Edits to a minibinder against phosphoenolpyruvate–glycerone phosphotransferase

A methionine projecting from a helix, beside a valine and a run of glutamates, marked the site on the target, a phosphoenolpyruvate–glycerone phosphotransferase from the Terrabacteria group. All complexes were modeled, and all binding outcomes were predicted rather than measured.

Target sequence: MIGLAIISHSEKLAEGAAELTREMAQDVPVSFAGGTVDGRLGSSLEKIICAIESVYSDDGVIILFDLGSSVMTAEVAIENMEEYKRSKIHIVDAPLVEGAIVAAIEISSGKSIQEVLDTLKAYKLNKY

Starting binder: SLSAGEQERRHKRLAPIFAGLPDRMKAFEAQGDFAEKRKVRDELLARIRKNPESFRAHMKKRIAAQQ

Predicted starting complex, target first:
């Protein structure tokens, strides 16, 4: 099953978005990462790597993010993955909360990774 | 006199000349300015891609330290 990773500068924001998303699609693997390792506003390579790995499968992972600096950290985090896994990990420029809910509902309905990505293109924000 | 932030910015400009992967990662993580962070990211990614096993070994140690 396609996994979702929700990335934010705020741990509370990432956790809340994941909670809402899981409520809307209870069967979808959803993880989150936010804040520094000591819980302040920022991002953590460790947290992002662990969040991606916790939902990774051969069906792939969709990463949603709040801000452009979060995506830069996620790009570095993806380099921790084996080469064959990296092609299955997709950072998507869509609204964090609305994009996560839409993606989760589409994944739960059995859509392919490409179908979900195509749907999310309609929501693009150019955050970075 | 230089502020703490100005002293740190000067130090970071010189450090990549002599620094290995862990120091470059610290510079990336500490950079708060978006345009400068993009430049540091590009340099960091180029170094990681030349030796990805070094990066993965470093991150394995950092993740283990969080336990």
């Amino acid at each position: 099953m396609i996994g979702l990773a929700i990335i934010s500068h705020s741990e509370k924001l990432a956790e809340g978005a994941a909670e809402l998303t899981r409520e809307m699609a209870q069967d979808v693997p959803v993880s989150f990462a936010g804040g520094t390792v000591d819980g302040r506003l920022g991002s953590s390579l460790e947290k992002i790597i662990c969040a991606i790995e916790s939902v990774y499968s051969d069906d792939g992972v969709i990463i949603l993010f709040d801000l452009g600096s979060s995506v830069m950290t996620a790009e570095v985090a993806i380099e921790n993955m084996e080469e064959y896994k990296r092609s299955k990990i997709h950072i998507v420029d869509a609204p964090l909360v609305e994009g996560a809910i839409v993606a989760a509902i589409e994944i739960s309905s059995g859509k392919s990774i490409q179908e979900v990505l195509d749907t999310l293109k309609a929501y693009k924000l150019n955050k970075y | 006199s230089l502020s703490a932030g100005e002293q740190e910015r000067r130090h970071k400009r010189l450090a990549p000349i002599f620094a290995g992967l862990p120091d470059r990662m610290k510079a990336f993580e500490a950079q708060g300015d978006f345009a400068e962070k993009r430049k540091v990211r590009d340099e960091l990614l180029a170094r990681i891609r030349k030796n990805p096993e070094s990066f993965r070994a470093h991150m394995k140690k950092r993740i283990a330290a969080q336990q």

Each trial edited the reference, the best design so far, beginning with this three-helix binder. Residues belong to the binder unless marked as the target's.

Trial 1. For binding, p.Asp23Glu, p.Gln31Asp, p.Lys37Ala and p.Ile63Lys were predicted to be strongly detrimental. Lys37 in helix 2 had rested on target Ser69 and Met72, and Ile63 in helix 3 on target Glu46, Ile49 and Cys50. The variant could not be placed reliably, leaving the cause unresolved.

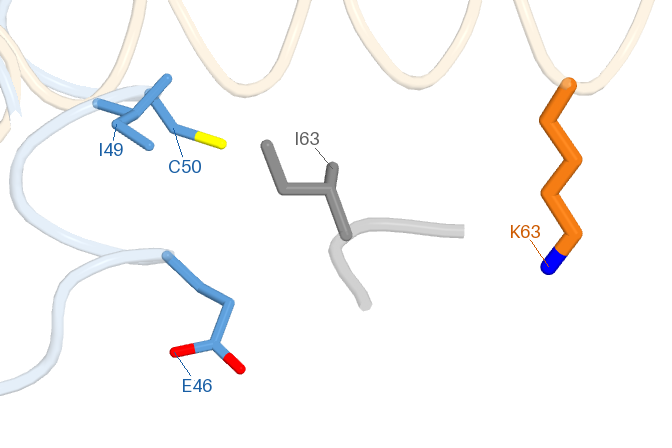
The edit p.Ile63Lys on the reference pose, with the old side chain gray, the new one orange, and target Glu46, Ile49 and Cys50 blue. Only one of the repeated predictions is pictured each time, with dashes for its possible hydrogen bonds; the text counts only contacts that most of the models share.

Trial 2. With p.Arg10Lys, p.Ala19Gln, p.Phe34Ile and p.Leu44Ala, the interface was predicted to bind far worse, and its geometry became uncertain. In helix 2, Phe34 had covered target Gly68, Ser69 and Met72, while Leu44 met target Val76. Shrinking both may have cost nonpolar packing.

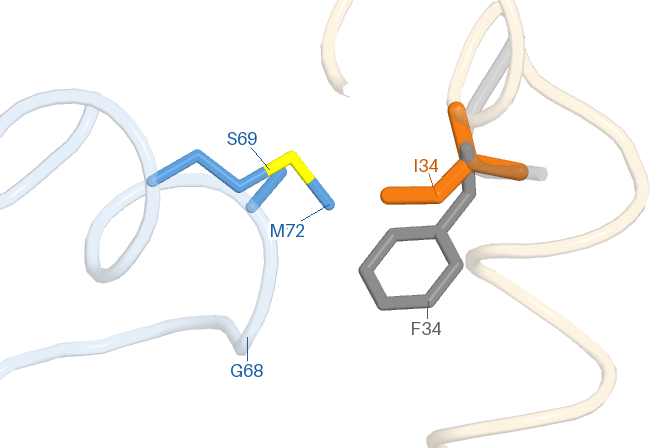
The edit p.Phe34Ile with target Gly68, Ser69 and Met72.

Trial 3. The modeled grip of the p.Arg38Tyr, p.Met59Asn and p.Arg62Asn variant loosened greatly, and no dependable pose emerged. In helix 3, Met59 had lain against target Leu45, Glu46 and Ile49, and Arg62 had paired with that glutamate. A short, polar asparagine probably suited the largely hydrophobic surroundings of position 59 poorly.

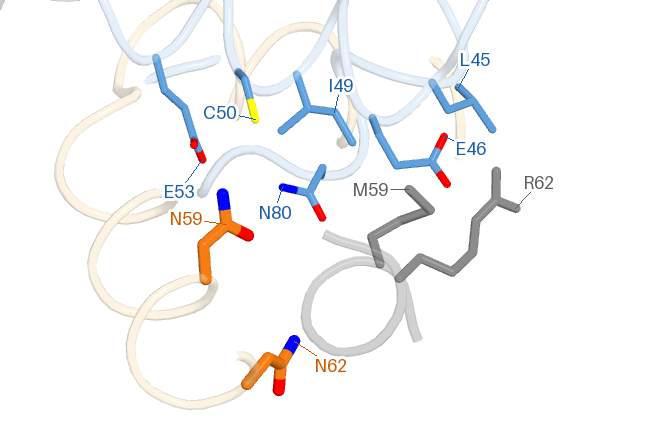
The edits p.Met59Asn and p.Arg62Asn on the reference pose, with target Leu45, Glu46 and Ile49.

Trial 4. Together, p.Phe34Pro, p.Arg41Lys, p.Lys50Ala and p.Phe55Trp were computed to be highly detrimental to binding. Arg41 in helix 2 had formed a salt bridge with target Glu75, and Phe55 in helix 3 had contacted target Val76, Glu79 and Asn80. Tryptophan may have been too bulky there, but no trustworthy pose was available to check.

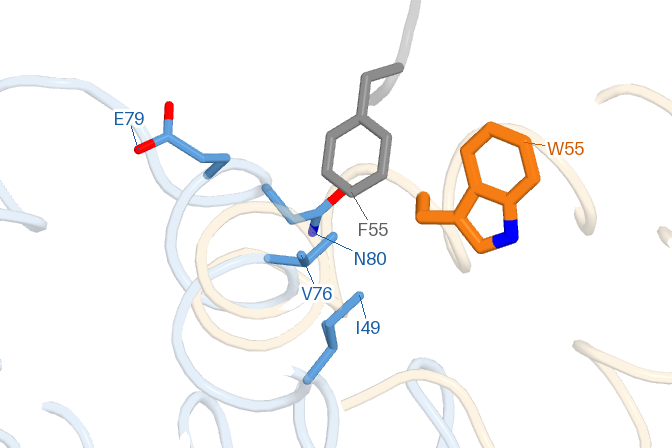
The edit p.Phe55Trp on the reference pose, with target Val76, Glu79 and Asn80.

Trial 5. For the p.Pro22Val, p.Lys26Gln and p.Gln66Leu variant, the interface was predicted to bind far better. Two previously unengaged helix 1 positions joined it: Val22 met target Leu45, while Gln26 lay against target Ser43 and Ser44 and hydrogen-bonded to the backbone of target Ser43 and Leu45. Leu66 in helix 3 kept the contacts with target Val37 and Glu46. Elsewhere, Glu29 gained a hydrogen bond to target His9, Met59 reached target Asn80, and Phe28 left target Met72, Thr73 and Val76. A reseating of helix 1 plausibly explained the gain, though no edit was isolated. All three entered the reference.

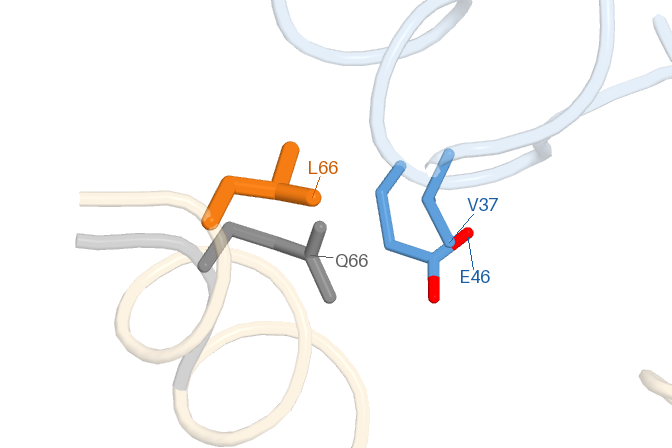
The edit p.Gln66Leu with target Val37 and Glu46.

Trial 6. With p.Phe34Ile, p.Lys37Phe, p.Leu45Ala and p.Met59Ser, the predicted grip loosened sharply, and the binder's position was uncertain. Leu45 in helix 2 had leaned on target Val76 and Glu79. Alanine there and serine at position 59 probably offered too little hydrophobic surface.

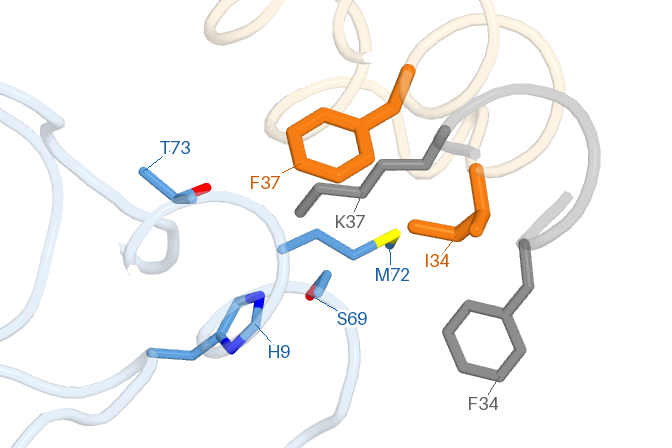
The edits p.Lys37Phe and p.Phe34Ile with target His9, Ser69, Met72 and Thr73.

Trial 7. As far as predicted binding went, p.Gln26Ser, p.Arg49Lys and p.Arg62Asn were roughly neutral, and the reference stood. Ser26 kept only the backbone-to-backbone hydrogen bond with target Ser43, Lys49 in helix 2 lost the salt bridge to target Glu79, and Asn62 replaced the bridge to target Glu46 with a hydrogen bond. Those bridges seemed dispensable, although a new backbone hydrogen bond from Met25 to target Ser43 may have compensated.

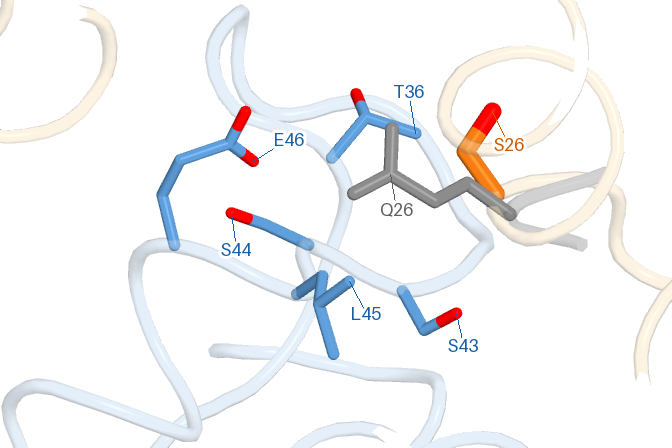
The edit p.Gln26Ser with target Ser43, Ser44 and Leu45.

Trial 8. The p.Phe28Ser, p.Lys37Ala, p.Met59Arg and p.Leu66Gln variant was expected to bind worse. Ser28 lost touch with target His9 and Leu41, and Gln66 with target Val37. Arg59 gave up target Ile49 and paired with target Glu46, while Arg62 lost its own bridge there. Nonpolar contact thus appeared to be sacrificed for no net gain in charge pairing.

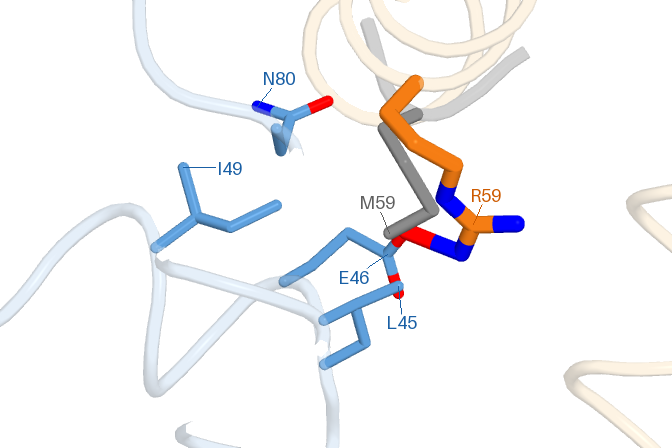
The edit p.Met59Arg with target Leu45, Glu46, Ile49 and Asn80.

Trial 9. The computed grip of the p.Arg38Tyr, p.Arg41His, p.Ile63Val and p.Leu66Val variant loosened greatly, with no credible placement. Both arginines had touched target Met72. Histidine, shorter and mostly uncharged, was unlikely to preserve the bridge to target Glu75, and the valines may have thinned the packing of helix 3.

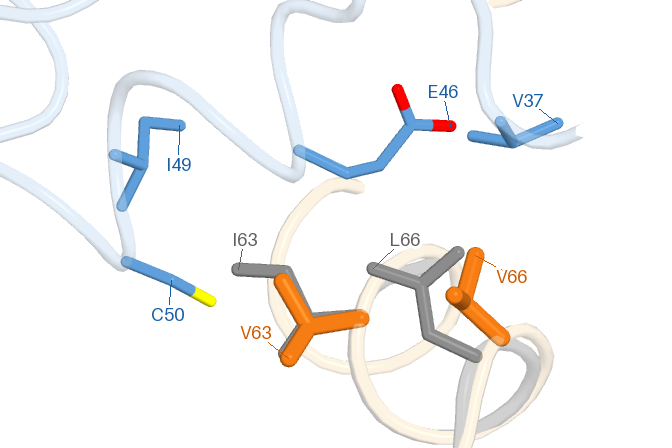
The edits p.Ile63Val and p.Leu66Val on the reference pose, with target Val37, Glu46, Ile49 and Cys50.

Trial 10. For binding, p.Glu29Asp, p.Arg38Leu, p.Leu45Phe and p.Arg62Glu were predicted to be severely detrimental. The new contacts could not be determined. Aspartate may have been too short for the hydrogen bonds of Glu29 to target His9 and Ser69, and Glu62 would have faced a like charge at target Glu46.

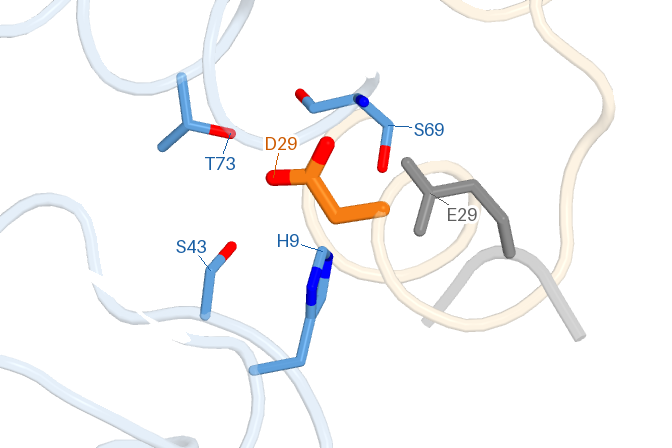
The edit p.Glu29Asp on the reference pose, with target His9, Ser43 and Ser69.

Trial 11. With p.Val22Glu, p.Phe28Trp, p.Arg56Ile and p.Arg62Tyr, the interface was modeled to bind far worse and had no reliable arrangement. All four positions had touched the target. A charge beside target Leu45, or a larger ring beside target His9, might have disturbed helix 1.

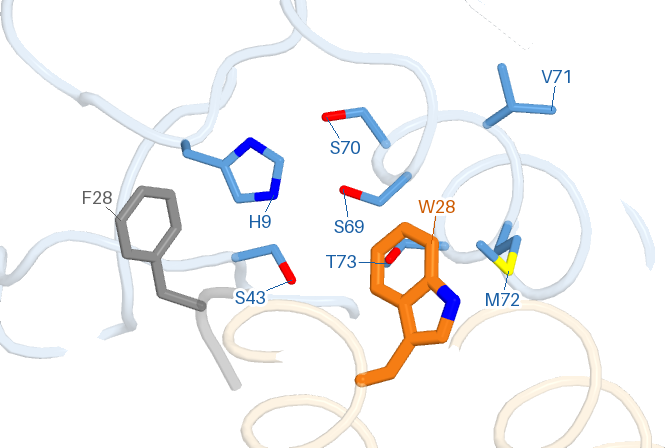
The edit p.Phe28Trp on the reference pose, with target His9, Ser69 and Thr73.

Trial 12. The predicted grip of the p.His11Arg, p.Phe34Pro, p.Lys37Ala and p.Ile63Lys variant neither tightened nor loosened appreciably, and the edits were not kept. Pro34 left target Ser69 and only grazed target Met72, which Ala37 still contacted. Lys63 retained the isoleucine's packing and added a salt bridge to target Glu53. These three edits had appeared in trials 1 and 4, suggesting that those losses depended on accompanying edits or on the earlier reference.

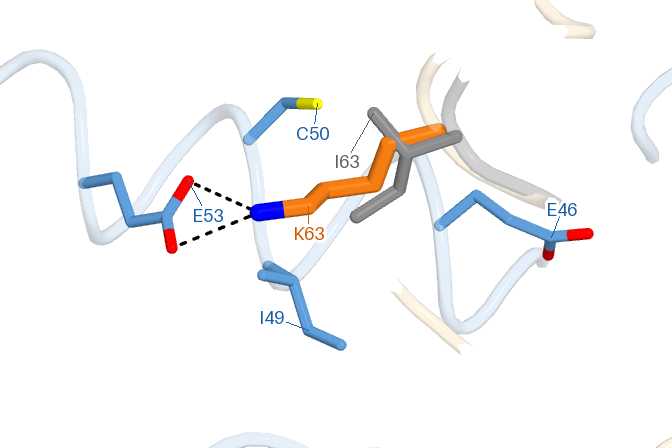
The edit p.Ile63Lys with target Glu46, Ile49, Cys50 and Glu53.

Trial 13. Jointly, p.Arg41Lys, p.Leu45Val, p.Ile48Leu and p.Arg56Lys were detrimental to predicted binding. Lys41 preserved the bridge to target Glu75 and reached target Val76, while Leu48 stayed on target Glu79 and Lys56 on target Asn80. However, the shorter Val45 lost target Val76, and Arg49 no longer packed against target Glu79, possibly leaving helix 2 less snug.

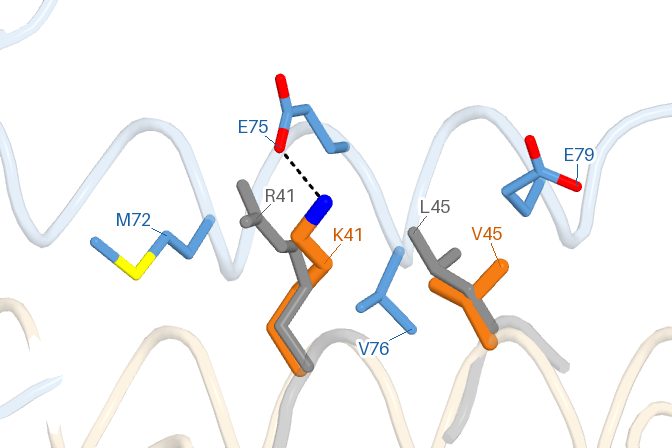
The edits p.Arg41Lys and p.Leu45Val with target Met72, Glu75, Val76 and Glu79.

Trial 14. The p.Phe34Ile, p.Leu45Tyr, p.Arg56Gln and p.Leu66Val variant was computed to bind far worse. Ile34 shifted from target Ser69 to Met72, Tyr45 added contact with target Glu75, and Gln56 hydrogen-bonded to the backbone of target Asn80. Val66 lost target Glu46, and Glu29 its hydrogen bond to target His9. These mixed changes did not readily explain so large a decline.

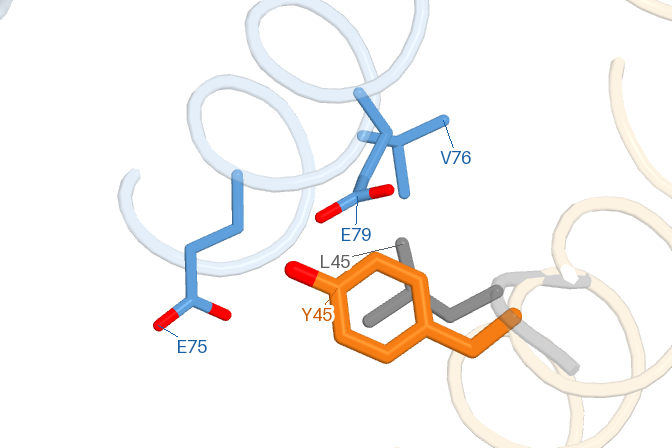
The edit p.Leu45Tyr with target Glu75, Val76 and Glu79.

Trial 15. With p.Phe28Arg, p.Arg49Ser, p.Phe55Val and p.Ile63His, the expected grip loosened drastically, and no convincing complex resulted. Three hydrophobic contact residues, including Phe55 over target Val76, became smaller or more polar, which plausibly eroded packing in several places.

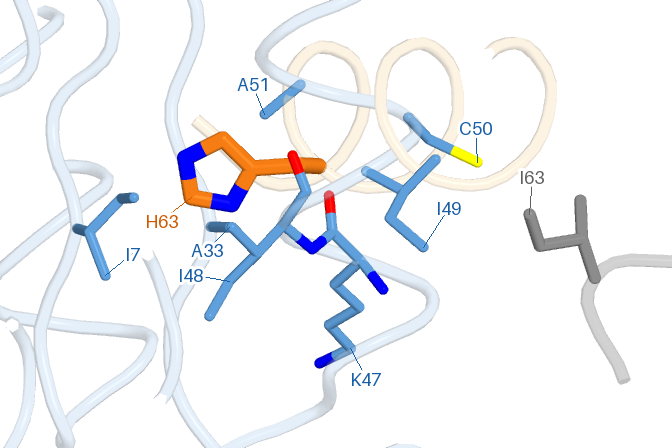
The edit p.Ile63His on the reference pose, with target Ile49 and Cys50.

Trial 16. For binding, p.Gln7Lys, p.Lys37Met, p.Lys39Arg and p.Arg47Glu were predicted to be strongly beneficial, and all four entered the reference. Lys37 had touched only target Met72, whereas Met37 also reached target Ser69. A flexible, uncharged chain probably suited the target methionine better. The other positions made no persistent target contact before or after, but could have contributed through helix stability or charge.

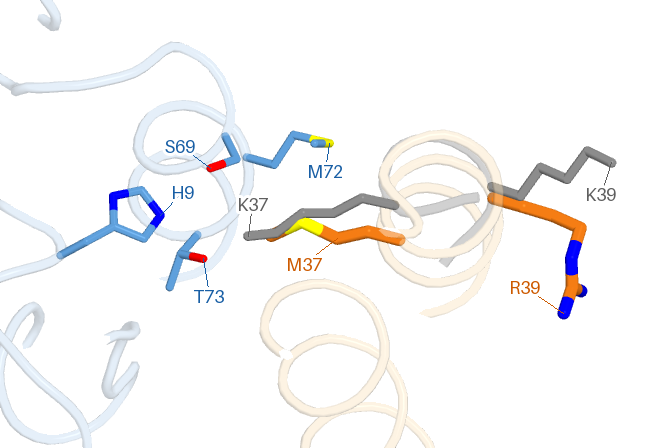
The edits p.Lys37Met and p.Lys39Arg with target Ser69 and Met72.

Trial 17. For the p.Glu29Tyr, p.Met37Val and p.Phe55Asp variant, the interface was predicted to bind far worse and could not be modeled with confidence. Tyrosine probably disrupted the hydrogen bonds of Glu29 to target His9 and Ser43. Valine offered less reach toward target Met72, and aspartate would have set a charge against target Val76.

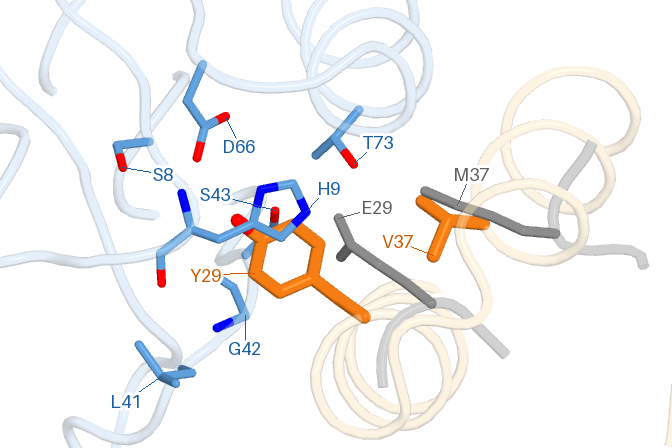
The edits p.Glu29Tyr and p.Met37Val on the reference pose, with target His9, Ser43 and Thr73.

The best design came from trial 16 and was predicted to bind far better than the start, with a confidently modeled interface. It carried p.Gln7Lys, p.Pro22Val, p.Lys26Gln, p.Lys37Met, p.Lys39Arg, p.Arg47Glu and p.Gln66Leu.

Final binder: SLSAGEKERRHKRLAPIFAGLVDRMQAFEAQGDFAEMRRVRDELLAEIRKNPESFRAHMKKRIAALQ

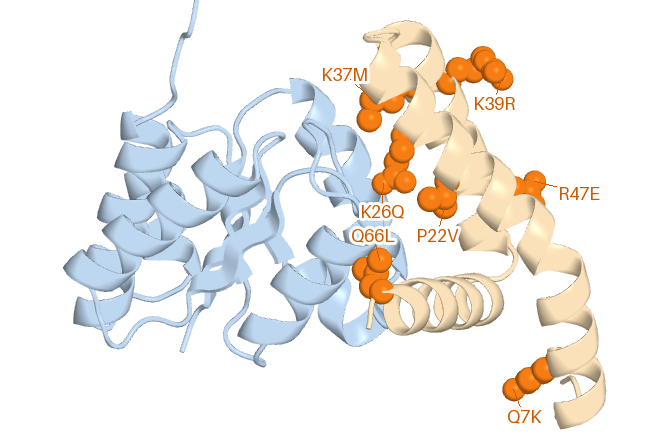
The final complex, with the target pale blue, the binder pale orange, and side chains differing from the start as orange spheres.

Although grouped edits left individual roles tentative, the predictions favored a hydrophobic center: Met37 against target Met72; Leu44, Leu45 and Phe55 around target Val76; and Val22 and Met59 on target Leu45. At the edges, they favored Leu66 near target Val37, hydrogen-bonding residues at positions 26 and 29 for the target's Leu45 backbone, Ser43 and His9, and a positive side chain at 41 for target Glu75. Positions 34, 49, 62 and 63 tolerated some substitutions. The predictions disfavored combinations that resized Leu45, replaced Phe55 or Glu29, made position 59 polar or charged, or set an acid opposite target Glu46.